The target is a bacterial cupin, a member of a family of proteins built around a small barrel of beta strands.

Target sequence: MDESLIEIRDYTGAGYQPLIDYASWRVAVMRYSDPYAPEKIERVERHVETDEVFVLLAGQVTLFVGDGETRPERLVPQAMEPLKLYNVKQKVWHTILFSRDASVLIVENRDTGPHNTQFAALTPEQRGLVVETALRNGM

The binder is a nanobody, a single antibody domain with loops CDR1, CDR2 and CDR3. Residues are numbered sequentially along each chain, without an antibody numbering scheme.

Starting nanobody sequence: EVQLVESGGGLVQPGGSLRLSCAASGGTLSNYDRGWFRQAPGKEREFVAAIFPKKGKIAYADSVKGRFTISADNSKNTAYLQMNSLKPEDTAVYYCAKFDFKHIFDWGQGTLVTVSS

Predicted structure:
């Protein structure tokens, strides 16, 4: 296929990979990686200049979301289902729990990076929720 | 598991200079994005500077452009932040980070920089 007609991309590595950048938007794929092992998830992040759309491509994924001014006050799990779009809203604290075979598609603003991302530590109770969810799902 | 250790913090007068180092062990930095963040008392941790080797790019926060320079020595598995023309508002704990675009994998323990007369 001529790339000028259809640009074709895939990703089978670990972690986050931008695949298509156009105008103001980006499509990326994120796959399991060792820093996202359940016992290593210690932080949430939020993007102050974009929503972030997630679509489950493979495996099991749970999104954890919460509101709060400097940290999430309550962390709410959302297990992803195939064929659904999950739009994490701008400034919403979130993290993500992957099974080892998991892959998600991500759509967000092309100019998303460390300069417009904020971080907060999870409390021991919130970390417990993430680990317990992983155990229940056989991760 | 990668461990990141910052050094080079201290007390310095306005207009002075400091050089921060971030040594990594248990893994390499050479193929990963690496950078510096800082956190002043009562504030959120903010981005300072990063090297993106896959993009061949270096990025700085607007507040430090022209004054700070990030560099790396892959043979020593070390990243550096040269800080010149320091101001009182640069007072913060400075953290080294290893990451992938926007996802932070590892943080250092931090090194305190105080800019005060």
């Amino acid at each position: 296929m001529d790339e000028s007609l259809i640009e074709i991309r895939d990703y089978t590595g670990a972690g986050y990979q931008p695949l298509i950048d156009y105008a103001s938007w980006r499509v990326a794929v994120m796959r399991y990686s060792d820093p996202y092992a359940p016992e290593k998830i210690e932080r949430v992040e939020r993007h102050v200049e974009t929503d972030e759309v997630f679509v489950l491509l493979a495996g099991q994924v749970t999104l954890f979301v919460g509101d709060g001014e400097t940290r999430p006050e309550r962390l709410v799990p959302q297990a992803m289902e195939p064929l659904k779009l999950y739009n994490v809203k701008q400034k919403v604290w979130h993290t993500i729990l992957f099974s080892r075979d998991a892959s998600v598609l991500i759509v967000e603003n092309r100019d998303t990076g460390p300069h417009n991302t904020q971080f907060a530590a999870l409390t021991p109770e919130q970390r417990g929720l993430v680990v317990e969810t992983a155990l229940r799902n056989g991760m | 598991e990668v461990q990141l250790v910052e050094s080079g913090g201290g007390l310095v007068q306005p207009g002075g200079s400091l050089r921060l180092s971030c040594a990594a062990s248990g893994g390499t930095l050479s193929n990963y994005d690496r950078g510096w963040f800082r956190q002043a008392p009562g504030k959120e941790r903010e981005f300072v500077a990063a090297i993106f080797p896959k993009k061949g790019k270096i990025a700085y926060a607007d507040s430090v452009k022209g004054r700070f320079t990030i560099s790396a020595d892959n043979s020593k598995n070390t990243a550096y932040l040269q800080m010149n023309s320091l101001k009182p508002e640069d007072t913060a704990v400075y953290y080294c980070a290893k990451f992938d675009f926007k996802h932070i994998f590892d943080w250092g323990q931090g090194t305190l920089v105080t800019v005060s007369s």

The site is formed mostly by target strands and loops. It includes Tyr16 and Met30, a polar cluster around Glu45, His47 and Glu52, and the stretch from Asp111 to Phe119.

All structures and effects on binding described here come from computer prediction, not laboratory measurement. Each variant is made from, and compared with, the reference, meaning the best design so far.

## F101G

The binder's Phe101, in CDR3, rests against the target's Tyr16 and Pro18. Is the F101G variant predicted to bind worse than the reference?

Yes, it is, and the model cannot place it reliably on the target. Glycine removes the ring and makes the backbone more flexible, and the starting loop may depend on that ring for support.

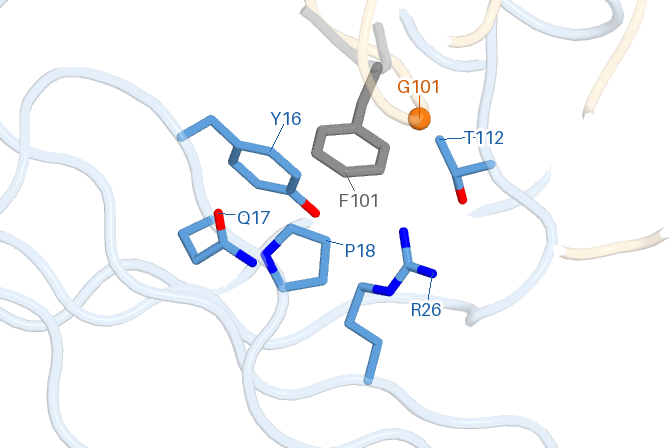
Close-up of F101G near target Tyr16 and Pro18, with the old side chain gray, the new one orange and target residues blue. Only one of the repeated predictions is pictured each time, with dashes for its possible hydrogen bonds; the text follows the consensus of the predictions, so the two can differ.

## D100P + F101L

Next to Phe101, the binder's Asp100 hydrogen bonds to the backbone of target Tyr16. Which way does predicted binding move with D100P + F101L?

Downward, with no dependable binding arrangement. Proline cannot reproduce the aspartate's hydrogen bond, and leucine lacks a flat aromatic face, but either could be responsible.

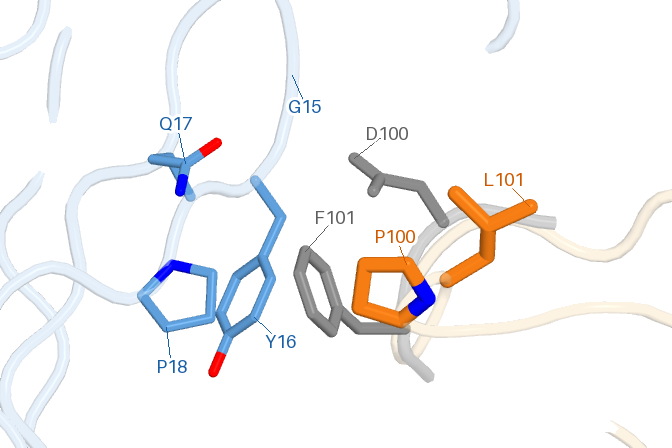
D100P + F101L beside target Gly15, Tyr16, Gln17 and Pro18.

## K54S + D100G + F101L + K102R

The binder's Lys54 has no stable target contact, while Asp100 and Phe101 engage target Tyr16. Binder Lys102 forms salt bridges with the target's Glu52 and Glu108 and hydrogen bonds to His47. Is it true that K54S + D100G + F101L + K102R is predicted to outperform the reference?

No, it is expected to underperform, and its placement is uncertain. Arginine keeps the positive charge, but changing three consecutive CDR3 residues may disturb the loop's fit.

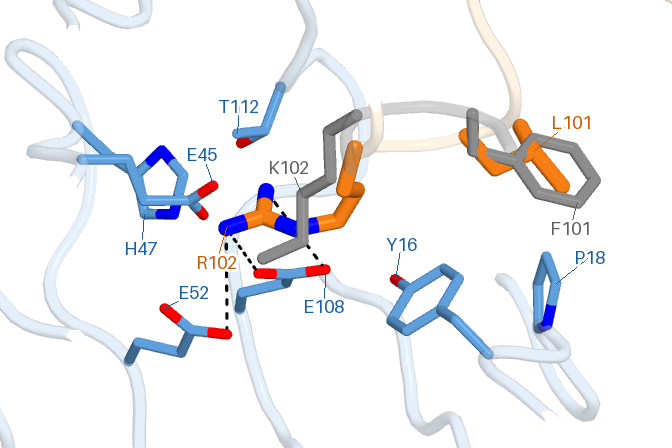
F101L + K102R with target Tyr16, Pro18, His47, Glu52 and Glu108.

## K54Y + F105Y

Binder Phe105 lies against the target's Pro35 and Tyr36, while Lys54 has no lasting partner. Is K54Y + F105Y neutral for predicted binding?

No, it is detrimental, and no convincing complex emerges. Tyrosine adds only a hydroxyl at 105 but replaces a charge with a ring at 54. The contacts do not reveal which matters.

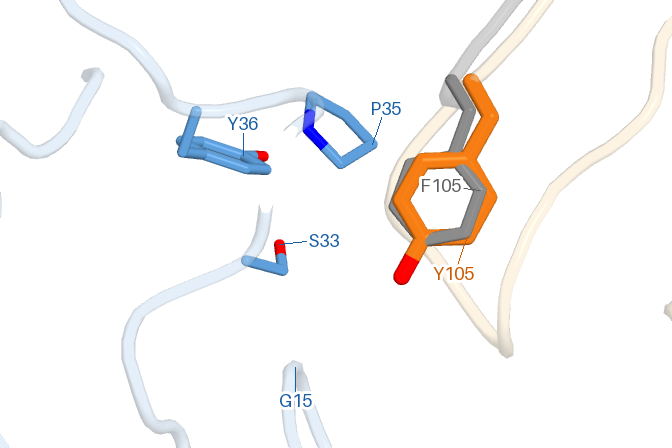
F105Y near target Pro35 and Tyr36.

## D100K

This substitution reverses the charge of binder Asp100, which bonds to the backbone of target Tyr16. Is predicted binding with D100K tighter, looser or the same?

Tighter, so this variant becomes the reference. Lys100 makes no consistent contact, but the nanobody shifts. In its framework, Glu44 now leans on target Gln118, and Arg45 forms a backbone hydrogen bond with target Phe119 while approaching the like-charged Arg43. Binder His103 loses its hydrogen bonds to target Tyr36 and Glu45, and Phe105 leaves Pro35. The benefit may come from this repositioning.

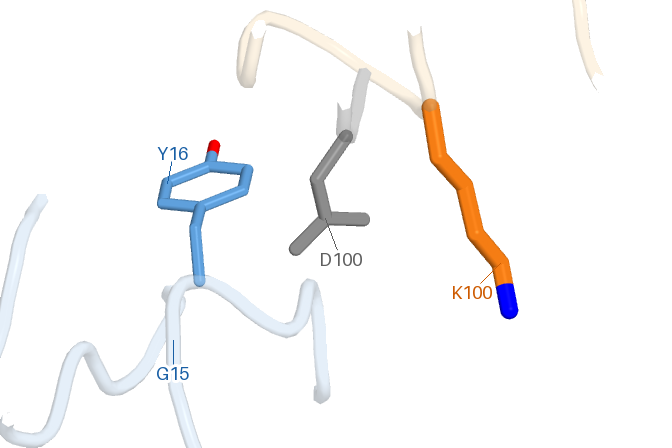
D100K beside target Gly15 and Tyr16.

## F52H + F99L

In the reference, binder Phe99 touches target Pro114, and Phe52 has no stable contact. Is the F52H + F99L variant predicted to bind worse?

Yes, and the model finds no trustworthy position for it. Aromatic rings stack well against proline, so losing Phe99 is a plausible cost, though F52H may contribute.

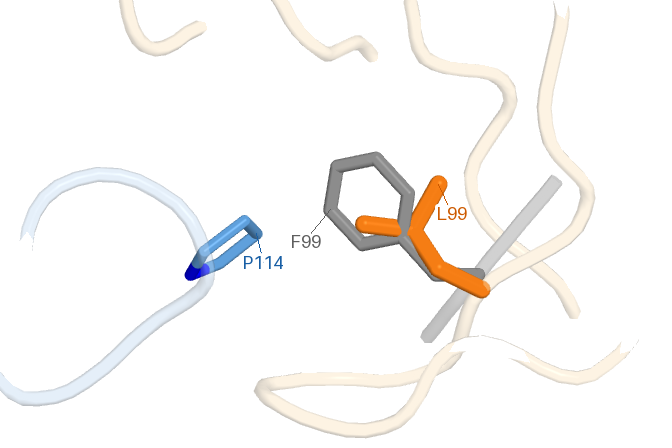
F99L next to target Pro114.

## Y32F + F52G + I58T + F101G

Of the binder residues replaced here, only Phe101 holds the target, at Tyr16 and Pro18. In which direction does Y32F + F52G + I58T + F101G take predicted binding?

It deteriorates, and the docking is unreliable. The result resembles that of F101G alone, but four simultaneous substitutions leave the cause open.

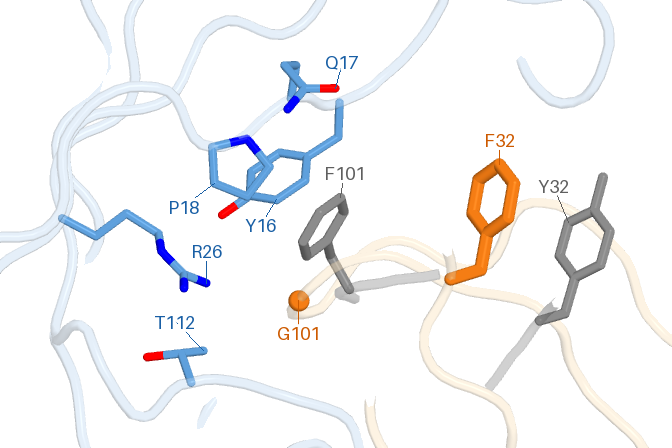
Y32F + F101G, with target Tyr16, Pro18 and Arg26.

## F101G + K102S

Binder Phe101 covers target Tyr16 and Pro18, while Lys102 pairs with the target's Glu52 and Glu108. Is it true that F101G + K102S would beat the reference in predicted binding?

Yes, and both substitutions are kept. The nanobody shifts, and Gly101 only grazes the target. Ser102 hydrogen bonds to target Glu45 and nestles against Gly113 and Thr117. Binder Glu44 trades target Gln118 for Ala120 and a salt bridge with Arg71, while binder Lys55 approaches the like-charged Arg26 of the target.

Two small residues may let the loop settle differently. Since earlier variants with F101G fare worse, the glycine's effect seems to depend on its neighbors, now Lys100 and Ser102.

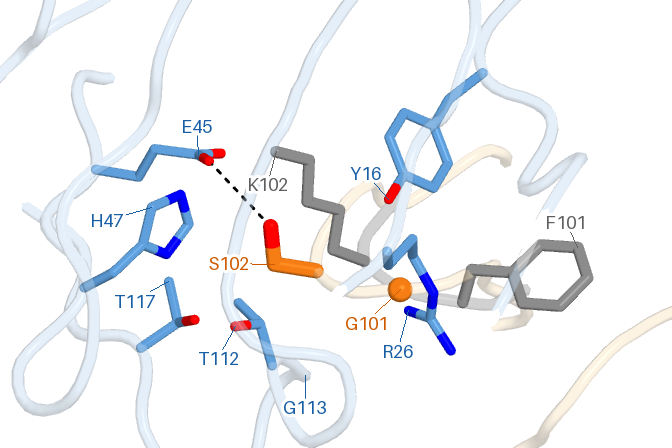
F101G + K102S among target Tyr16, Glu45, Gly113 and Thr117.

## F99L + S102Y

Binder Phe99 sits against target Pro114, and Ser102 bonds to target Glu45. Does F99L + S102Y leave predicted binding unchanged?

No, it weakens it. Tyr102 reaches farther and hydrogen bonds to target Glu52 and Glu108, but Leu99 only brushes Pro114, and binder Ala59 loses target His115. The new bonds apparently cannot offset a poorer fit along this target loop, whichever substitution causes it.

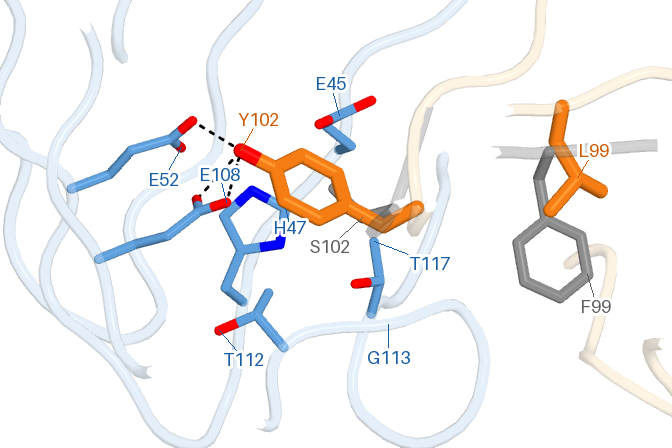
F99L + S102Y, with target Glu45, His47, Glu52 and Glu108.

## H103K + F105E

Binder His103 rests on the target's Tyr16 and Met30, and Phe105 now also lies on Tyr16. Does H103K + F105E give tighter, looser or equal predicted binding?

Tighter, and the pair is carried forward. Lys103 keeps the contacts with Tyr16 and Met30 and adds salt bridges to target Glu45 and Glu52, while Glu105 merely skims the surface. Lysine's hydrocarbon stem and charged tip suit a nonpolar approach to an acidic cluster. That probably explains the gain, although H103K is not tested alone.

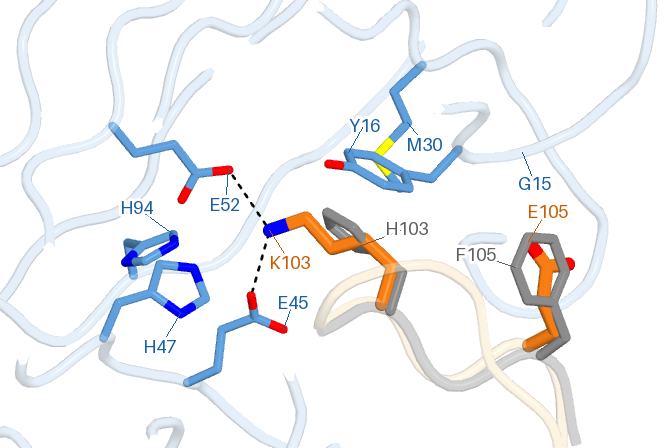
H103K + F105E with target Tyr16, Met30, Glu45 and Glu52.

## L29I + F52S

Binder Leu29 has no regular target contact, while Phe52 is back against target Pro114. Is the L29I + F52S variant expected to bind worse than the reference?

No, it is predicted to bind better and becomes the reference. Neither new residue holds the target steadily. Binder Ser102 gains hydrogen bonds to target Tyr16 and Glu108, and Lys103 gains one to His47, while binder Lys57 loses its salt bridge to target Asp111. The benefit seems indirect, perhaps through a better seating of CDR3.

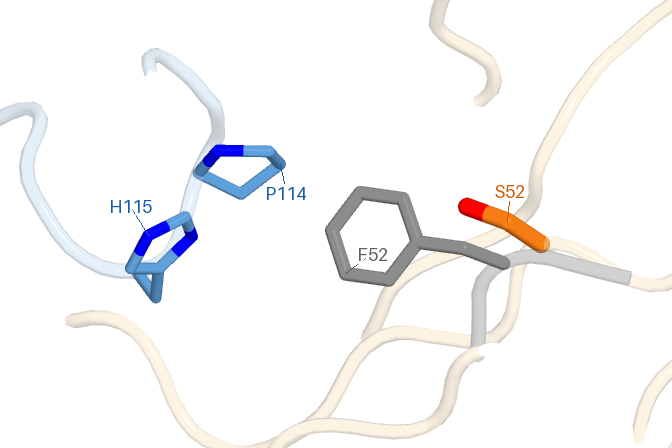
F52S near target Pro114 and His115.

## Y32F

This substitution removes the hydroxyl from binder Tyr32, a CDR1 residue with no stable target contact. Which way does Y32F move predicted binding?

Neither way appreciably, so the reference stays. Phe32 also remains clear of the target, suggesting that the hydroxyl matters little. Elsewhere, binder Glu1 comes near the like-charged target Asp34.

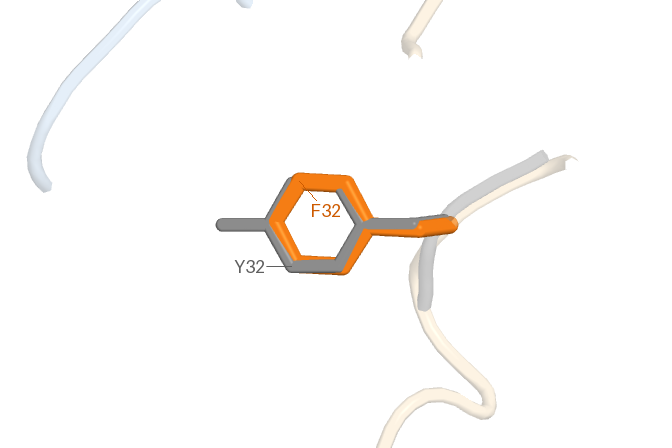
Y32F, with no target residue close enough to be drawn.

## S52G + K103V

Binder Ser52 has no lasting contact, whereas Lys103 engages the target's Tyr16, Met30, Glu45, His47 and Glu52. Is it true that S52G + K103V is predicted to outperform the reference?

No, it is expected to fall short. Val103 touches target Tyr16 and Tyr36 but cannot form salt bridges, and binder Ser102 loses its bonds to Tyr16 and Glu108. Leaving the acidic cluster without a positive partner is the likely cost, though S52G may share the blame.

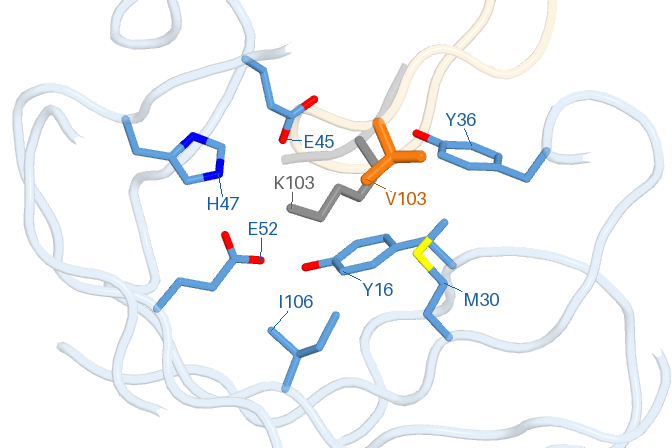
K103V with target Tyr16, Met30, Tyr36, Glu45 and Glu52.

## R34I + P53W + K55S + I58T

Binder Lys55 sits near the like-charged target Arg26, while Arg34, Pro53 and Ile58 make no consistent contact. Is R34I + P53W + K55S + I58T neutral for predicted binding?

No, it is beneficial, and all four substitutions are kept. Among the new residues, only Thr58 reaches the target, lightly, at His115. The nanobody shifts, bringing its Asp33 against target Pro114, Phe47 against Phe119 and Glu44 against Ala121, while its Phe37 leaves Pro114. Relief of the repulsion with Arg26 may help, but no single substitution can be credited.

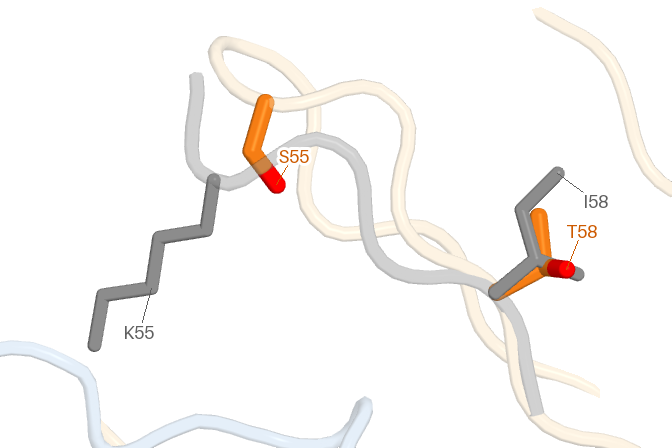
K55S + I58T, with the old binder overlaid on the new pose and no target residue close enough to be drawn.

## S102Q + E105D

Binder Ser102 bonds to target Glu45 and fits against Gly113 and Thr117, while Glu105 just grazes Pro35. Is predicted binding with S102Q + E105D tighter, looser or the same?

Much looser. Gln102 hydrogen bonds to target His47, Glu52 and Glu108 but gives up Glu45 and Thr117, and Asp105 has no stable contact. As with tyrosine, a longer side chain at 102 may intrude where Lys103 works, though the effect of E105D cannot be separated.

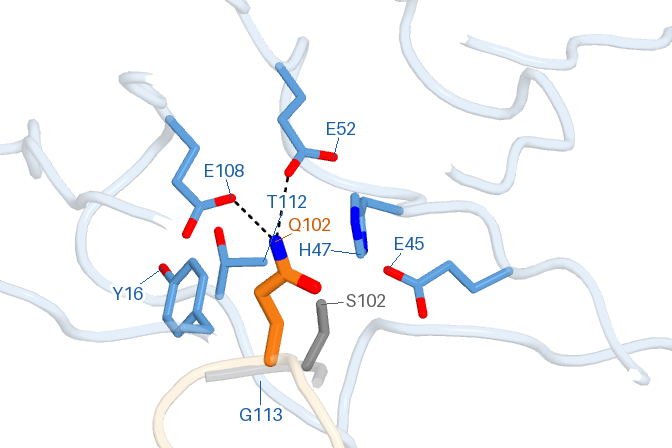
S102Q among target Glu45, His47, Glu52 and Glu108.

## What the predictions favor

The best design overall is the R34I + P53W + K55S + I58T variant, which also inherits L29I + F52S + D100K + F101G + K102S + H103K + F105E. It is predicted to bind far better than the starting nanobody, with a confidently modelled interface.

Final nanobody sequence: EVQLVESGGGLVQPGGSLRLSCAASGGTISNYDIGWFRQAPGKEREFVAAISWKSGKTAYADSVKGRFTISADNSKNTAYLQMNSLKPEDTAVYYCAKFKGSKIEDWGQGTLVTVSS

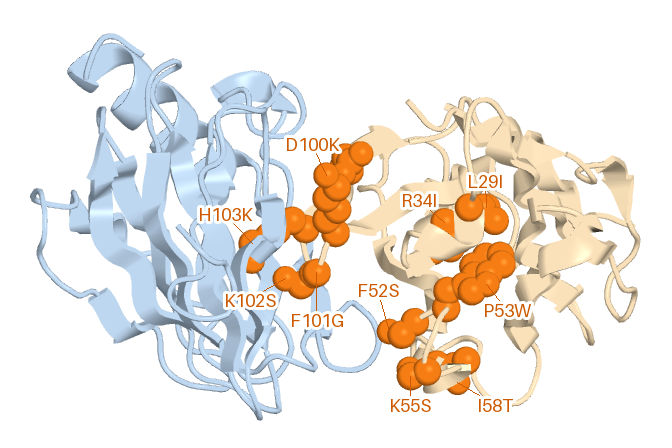
The whole final complex, with the target pale blue, the binder pale orange and side chains that differ from the start as orange spheres.

The predictions favor a long, positive side chain at binder position 103, passing target Tyr16 and Met30 to reach Glu45 and Glu52. Beside it, they favor a small hydrogen-bonding serine at 102, paired with glycine at 101. Lysine suits position 100, where it finally lies against target Tyr16 and bonds to Gln17.

Aromatic residues carry the nonpolar side of the interface: binder Phe99 meets target Pro114 and Phe119, and framework Phe37 and Phe47 also meet Phe119. In CDR2, the small Ser52 ends up bonded to target His115, and Lys57 pairs again with target Asp111.

Although most of the evidence comes from combined substitutions, the predictions argue against leucine at 99, valine at 103, larger residues at 102 once Lys103 is present, and perhaps a positive charge near target Arg26. They favor a compact CDR3 that fits the site and matches its charge over one that simply makes more contacts.